Client: The target is the 3-isopropylmalate dehydratase small subunit.

Target sequence: MTGRDRDWVFTGRARVFADDDINTDQIMPRRGFELPPEEQSALVLDSIRPGWAATVRSGDILVAGRRFGCGSSRPAPLVLARTGIAAVVAESLGDIFLRNAVAYAVPVLEAPGVLGAVSEGDELDVDIARGAVTNLTTGSAVSATPLPPMLLDTIAAGGVHALLRRDGYLAPIG

Starting minibinder: MKYMNPKTPEDFRLFKIIIYADLKLDQGYTGEEVKAEVKEAFGELTEEEKKELQEVIEEYERNR

Here is the predicted structure of the unmutated complex.
Amino acid sequence: MTGRDRDWVFTGRARVFADDDINTDQIMPRRGFELPPEEQSALVLDSIRPGWAATVRSGDILVAGRRFGCGSSRPAPLVLARTGIAAVVAESLGDIFLRNAVAYAVPVLEAPGVLGAVSEGDELDVDIARGAVTNLTTGSAVSATPLPPMLLDTIAAGGVHALLRRDGYLAPIG
Amino acid sequence: MKYMNPKTPEDFRLFKIIIYADLKLDQGYTGEEVKAEVKEAFGELTEEEKKELQEVIEEYERNR
């Protein structure tokens, strides 16, 4: 998948964590931030599902319950993306997690009802601009609130640093 | 929060300030370093912008 007006559509295999209140320490324990980035990836969600990160394929879609990413660990979206996760779809997201995801250009969507429509391994289309999750395996679909345009623009630019360079607030990076 | 659903040019600027501050705080900058980085990028902040920036810094400090 390449291009263009499909920048907002992410197609991939569902990876499901159905519990509510998966916090940022469960996503990445604090001890992990002292490790090199390649060692950090192995710890992602390891406390809940040991060895899980090694099973991620590039393009996989994380599907989660309510208040995913609650708590205080700020780089949780980044470390999830580094495993190969292309987007996070949850019943709802923690406020800090959502802000950090956008700042790091990690696609996210709040989609109430998604857990009832998705099983582990299902092939999904996630459209963060239209606010839709389509289960290509089953044919079912879940409607969600689209991300507001400024958040989409930030993700499309490549994150907040890239957005600010584009808009003239920061000097070009060397 | 209104900066996550911006509607006016002032809202767009506030959104950019806050998201930039979020990234800097995530990178380990102190609140004072973040204020300096924001001032360098955006110039003088309005009183509303200073208030919102301070609230985000305090949120991060409470959660460190």
């Amino acid at each position: 998948m390449t291009g263009r007006d499909r920048d907002w559509v992410f197609t991939g295999r569902a990876r499901v964590f159905a519990d509510d209140d998966i916090n940022t320490d469960q996503i990445m324990p604090r001890r992990g931030f002292e490790l090199p980035p390649e060692e950090q990836s192995a710890l992602v969600l390891d406390s809940i599902r040991p060895g899980w990160a090694a099973t991620v394929r590039s393009g996989d879609i994380l599907v989660a319950g309510r208040r995913f990413g609650c708590g205080s660990s700020r780089p949780a979206p980044l470390v999830l993306a580094r495993t190969g996760i292309a987007a996070v779809v949850a019943e709802s997201l923690g406020d800090i997690f959502l802000r950090n995801a956008v700042a790091y250009a990690v696609p996210v969507l709040e989609a109430p009802g998604v857990l009832g429509a998705v099983s582990e391994g299902d092939e999904l289309d996630v459209d963060i601009a239209r606010g839709a999750v389509t289960n290509l395996t089953t044919g079912s679909a879940v409607s969600a609130t689209p991300l507001p345009p400024m958040l989409l623009d930030t993700i499309a630019a490549g994150g907040v640093h890239a957005l600010l360079r584009r808009d003239g607030y920061l000097a070009p990076i060397g | 929060m209104k900066y996550m659903n911006p509607k006016t040019p002032e809202d767009f600027r506030l959104f950019k300030i806050i998201i930039y501050a979020d990234l800097k705080l995530d990178q380990g900058y102190t609140g004072e370093e973040v204020k300096a980085e924001v001032k360098e990028a955006f110039g003088e902040l309005t009183e509303e912008e200073k208030k919102e920036l301070q609230e985000v810094i305090e949120e991060y400090e409470r959660n460190r």

Consultant: Every structure and outcome here comes from a model's prediction of the interface, not from measurement.

Client: What does F15L, in the binder's first helix, do?

Consultant: Computed binding goes down. Binder Phe15 rests against target Met150, Leu151 and Thr154. Leucine no longer reaches Thr154, and the binder's Met4 and Pro6 lose contacts too, suggesting that this patch needs the larger ring.

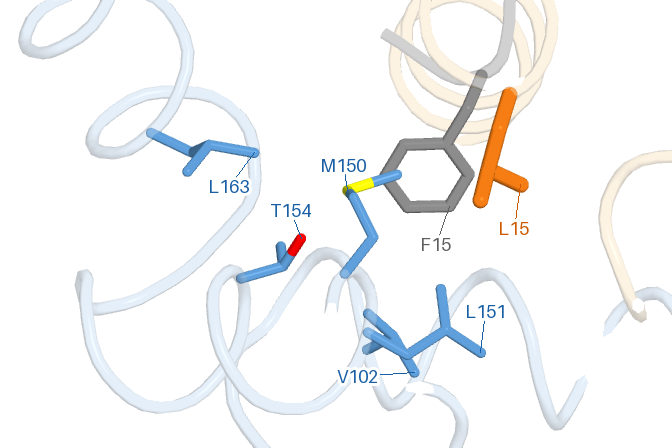
F15L beside target Met150, Leu151 and Thr154, with the old side chain gray, the new one orange and target residues blue. Throughout, dashed lines are the polar contacts of just the one model drawn; the description keeps to bonds found in a majority of the models.

Client: And K16F, next door?

Consultant: It is a poorer predicted binder. Binder Lys16 lies along target Met150, Leu164 and Tyr169 and forms a salt bridge with Asp167. Phenylalanine cannot make that bridge, but the model cannot place this variant reliably, so the cause is uncertain.

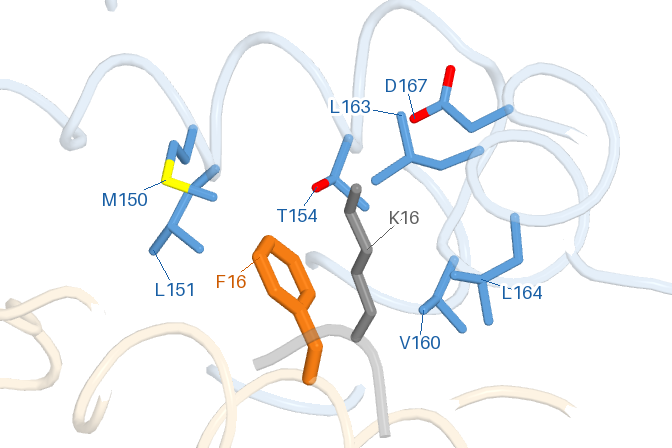
K16F near target Met150, Leu164 and Asp167.

Client: What about reversing the charge with K16E?

Consultant: That comes out behind in the prediction. Glutamate might repel target Asp167, though there is no dependable structure to confirm it.

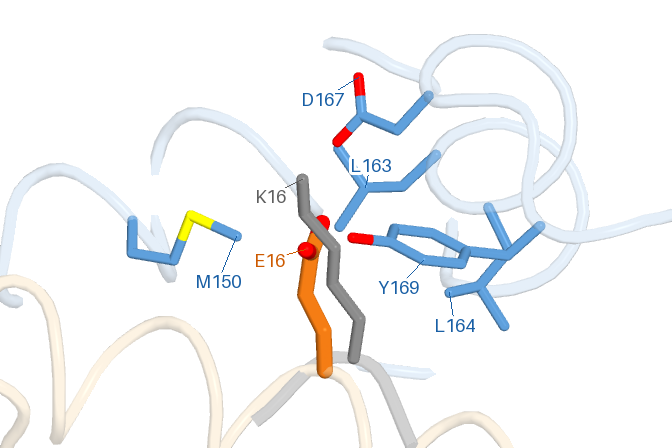
K16E near target Asp167 and Tyr169.

Client: How does F15K fare?

Consultant: It is far less likely to bind, by the model. Its placement is unclear, but burying a charge against the target's greasy Met150 and Leu151 would probably be costly.

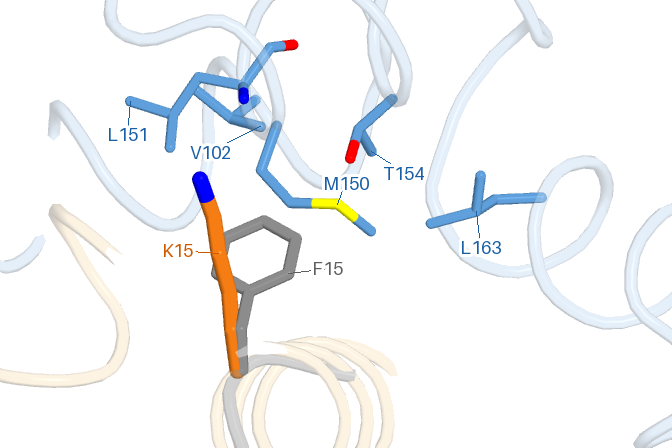
F15K, laid onto the earlier design's pose, near target Met150 and Leu151.

Client: Suppose K16M and I19V come with Y60R in the third helix?

Consultant: Computed binding is about level, so the starting design remains the baseline. Binder Met16 keeps target Leu164 and Tyr169 without the salt bridge, Val19 keeps isoleucine's partners, and Arg60 leaves target Arg74 to hydrogen-bond with the Ser73 backbone. Gains may offset losses.

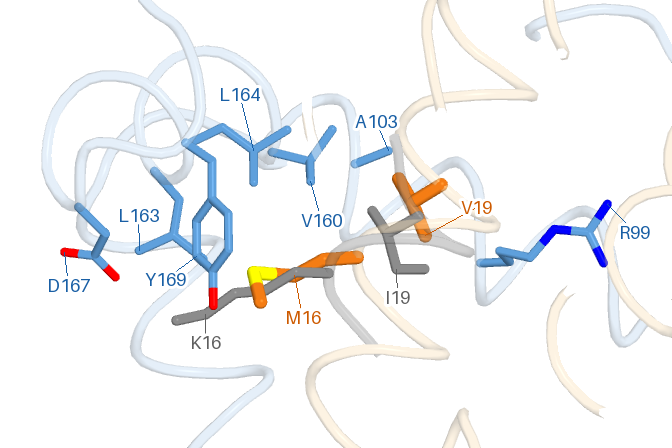
K16M and I19V near target Ala103, Val160, Leu164 and Asp167.

Client: And K16V with Y60F?

Consultant: The prediction hardly moves. Binder Val16 touches target Leu163 and Leu164, while Phe60 only grazes target Ser73. New nonpolar contacts from the binder's Pro6, Phe12 and Phe15 may compensate for the missing salt bridge.

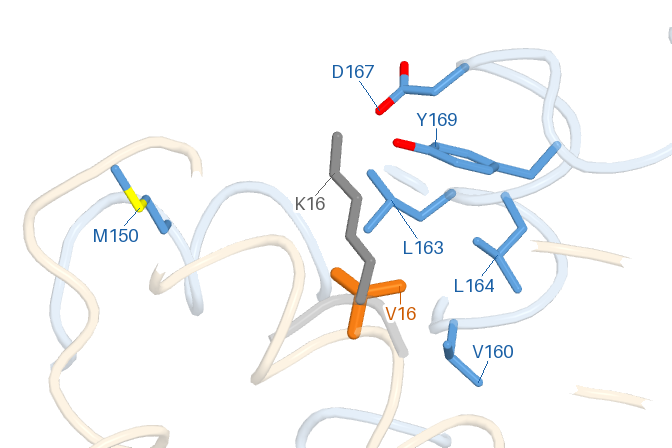
K16V near target Leu163, Leu164 and Asp167.

Client: What happens with Y3F, K24E and F42A?

Consultant: This variant is a poorer predicted binder. Binder Phe3 still meets target Arg99, and Glu24 gains a hydrogen bond to target His161. In the second helix, Ala42 gives up the ring's contacts with target Leu164 and Tyr169, a plausible cause, though not an isolated one.

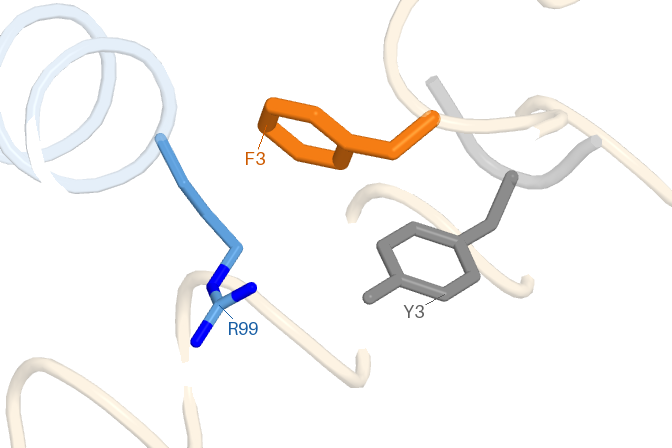
Y3F beside target Arg99.

Client: What about D22H and D26S, both in the first helix?

Consultant: Computed binding goes up sharply, and this becomes the baseline. Binder His22 loses aspartate's salt bridge to target Arg99 but lies against both it and Ile96. The smaller Ser26 keeps the hydrogen bond to target Tyr104, and binder Leu23 gains target Ala103. Shedding two carboxylates may make this face cheaper to bury, but neither swap can be credited alone.

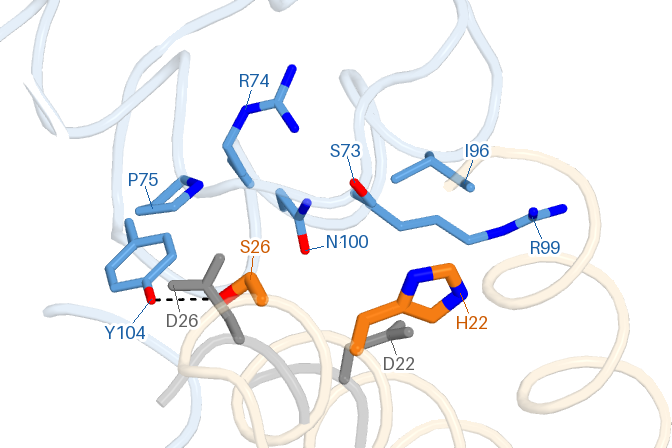
D22H and D26S near target Ile96, Arg99 and Tyr104.

Client: From there, what do I19V, L23I and F42I do?

Consultant: They come out far behind in the prediction. Binder Val19 loses target Arg99, Ile23 keeps leucine's partners, and Ile42 loses target Leu164 and only brushes Tyr169. All remain hydrophobic, so size and shape seem to matter.

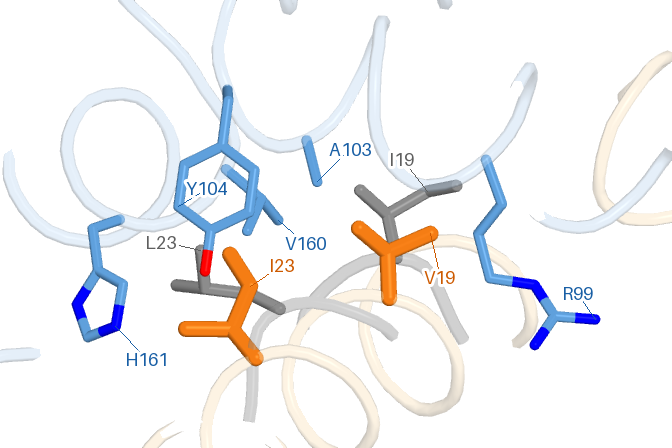
I19V and L23I near target Arg99, Ala103, Tyr104 and Val160.

Client: And N5F, in the opening loop, with K16M?

Consultant: That is a much poorer predicted binder. Binder Phe5 settles against target Pro148, while Met16 loses target Leu163 and the Asp167 bridge. Methionine is tolerated in the earlier combination, so Phe5 or the changed surroundings may contribute.

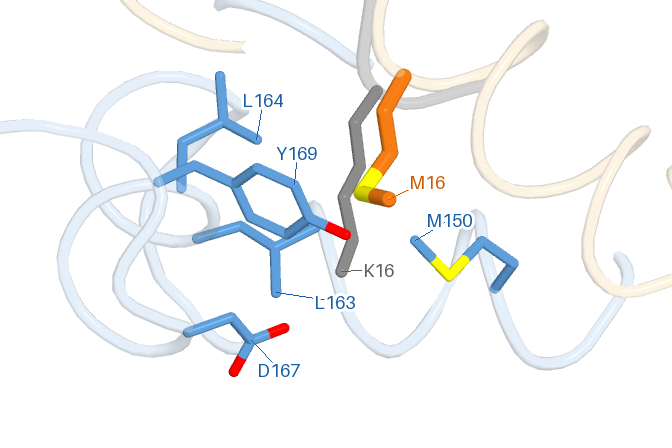
K16M near target Leu163 and Asp167.

Client: What does H22S do alone?

Consultant: It comes out ahead in the prediction and is carried forward. Serine gives up target Ile96 and only skims Arg99 and Asn100. Meanwhile binder Phe15 gains target Thr154, Tyr60 gains target Asn100, and Asn63 makes a backbone hydrogen bond with target Ser73. A small residue may let its surroundings seat more closely.

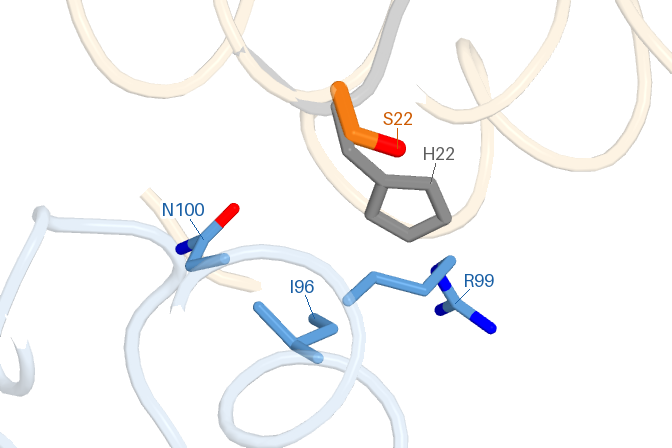
H22S near target Ile96, Arg99 and Asn100.

Client: How about M1F, S22A and N63L?

Consultant: Computed binding is essentially unchanged, and the baseline stays. Binder Phe1 leaves target Asp95, and Ala22 touches as lightly as serine. Leu63 adds target Gly71 but loses the Ser73 backbone bond, perhaps an even trade.

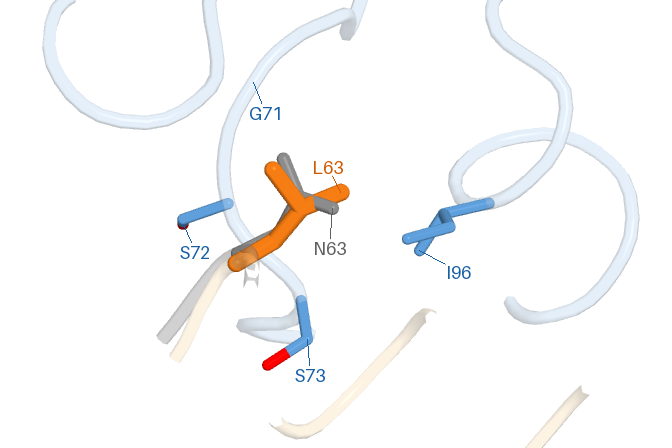
N63L near target Gly71, Ser72, Ser73 and Ile96.

Client: And L23P with E59K?

Consultant: The pair is less likely to bind, by the model. Binder Lys59 trades a salt bridge with target Arg99 for one with Asp95. Pro23 loses target Val160, and binder Ser26 loses its bond to target Tyr104. Proline may distort the first helix, though its effect isn't separated.

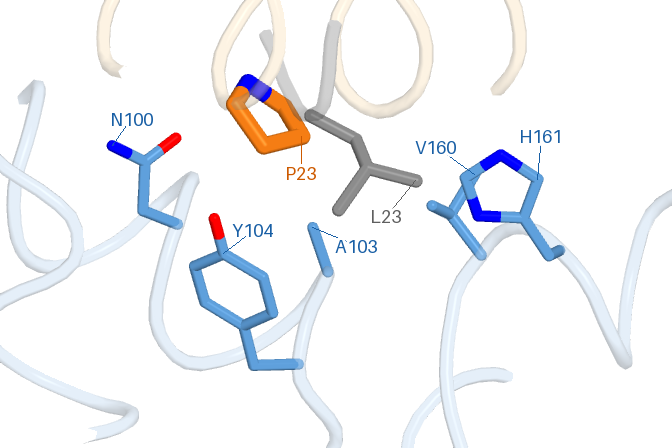
L23P near target Ala103, Tyr104 and Val160.

Client: What comes of I19L and Q27S?

Consultant: They tie with the baseline in the prediction and aren't kept. Binder Leu19 adds target Val102 and Thr154, while position 27 stays at the fringe of target Tyr104. The extra contacts bring no evident benefit.

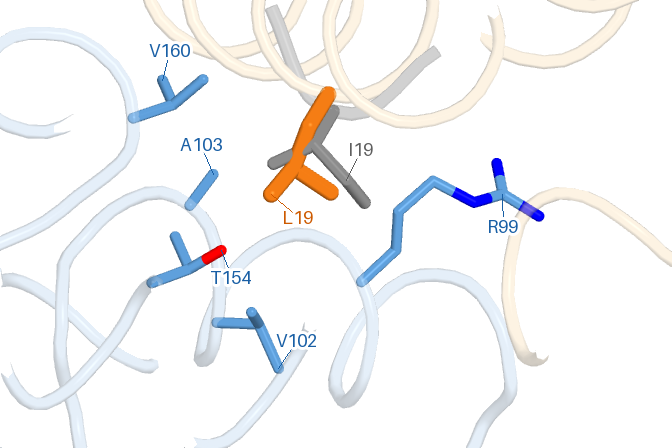
I19L near target Val102, Ala103, Thr154 and Val160.

Client: What about M1K, F12R and E59L?

Consultant: This is a better predicted binder and the new baseline. Binder Lys1 leaves target Asp95, and Arg12 touches target Met150 as phenylalanine does. Leu59 keeps target Ile96, giving up the Arg99 bridge but also removing a negative charge near Asp95. That relief may help, although the three swaps arrive together.

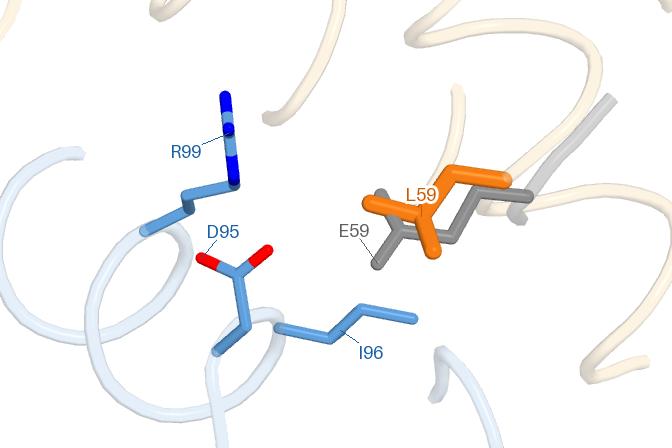
E59L near target Asp95, Ile96 and Arg99.

Client: And R12T with A41W, in the first and second helices?

Consultant: Computed binding holds about steady, so neither is kept. Binder Thr12 still meets target Met150. Trp41 spreads across target His161, Leu164 and Tyr169 through Pro172, where alanine scarcely reaches. The contacts don't explain why this gains nothing.

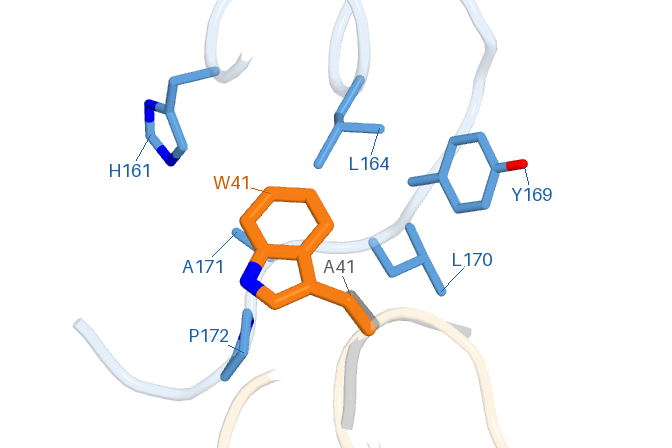
A41W near target His161, Tyr169, Leu170 and Pro172.

Client: How do R12Y, K16A and F42Y fare?

Consultant: Computed binding goes down steeply. Binder Tyr12 retains target Met150, but Ala16 loses the Asp167 bridge and most of lysine's packing, and Tyr42 only grazes target Leu164. Weakening both contacts around target Leu164 and Tyr169 probably matters.

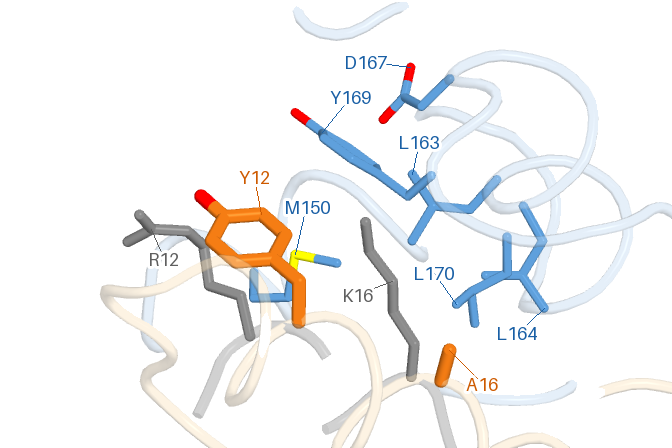
K16A and R12Y near target Met150, Leu164, Asp167 and Tyr169.

Client: And K16F, S26N and A41P?

Consultant: The variant is far less likely to bind, by the model. Binder Phe16 keeps lysine's nonpolar partners, while the bridge to target Asp167 passes to binder Arg12, which also nears the like-charged target Arg166. Asn26 still bonds to target Tyr104, and Pro41 meets target Tyr169 and Leu170 but may strain its helix. K16F is unfavorable alone in the starting design, so it probably contributes.

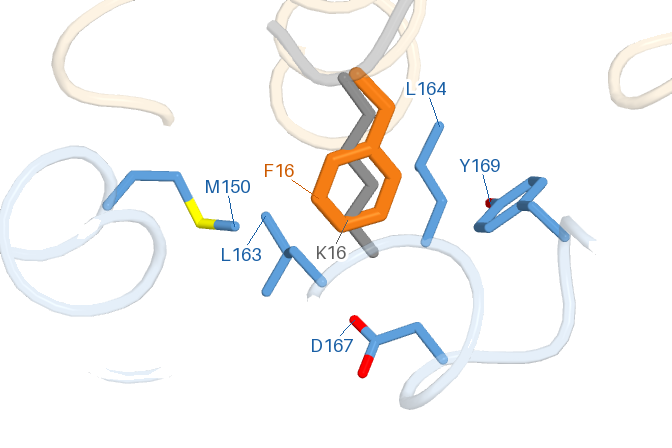
K16F near target Met150, Leu163, Asp167 and Tyr169.

Client: Which design is best overall?

Consultant: The one carrying M1K, F12R, D22S, D26S and E59L. It is a far better predicted binder than the start, with a confidently modelled interface.

Final sequence: KKYMNPKTPEDRRLFKIIIYASLKLSQGYTGEEVKAEVKEAFGELTEEEKKELQEVIELYERNR

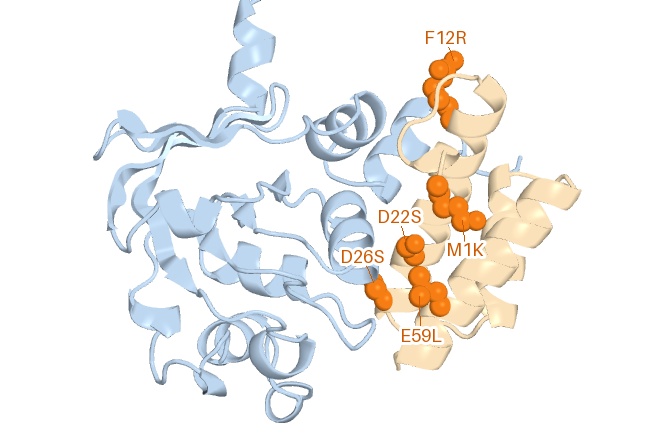
The final complex, with the target pale blue, the binder pale orange and side chains that differ from the start as orange spheres.

Client: So what does this target want from a binder?

Consultant: The predictions favor a largely hydrophobic first helix. Binder Phe15 covers target Met150, Leu151 and Thr154, while Ile19 and Leu23 cover target Ala103 and Val160, with leucine apparently acceptable at 19. Binder Tyr20 and the second helix's Phe42 add rings around target Leu164. Lysine suits position 16, offering a long nonpolar stem and a charge for target Asp167, although methionine and valine are tolerated in some combinations.

They also favor small, uncharged residues at binder positions 22 and 26, with a hydrogen bond from 26 to target Tyr104. In the best design's third helix, Leu59, Tyr60 and Asn63 gather around target Ile96.

By the model, the things to avoid are a smaller or charged residue at 15, phenylalanine or glutamate at 16 and, on the weaker evidence of combined swaps, replacing Phe42 or putting proline in a helix. Extra contacts alone don't reliably raise computed binding.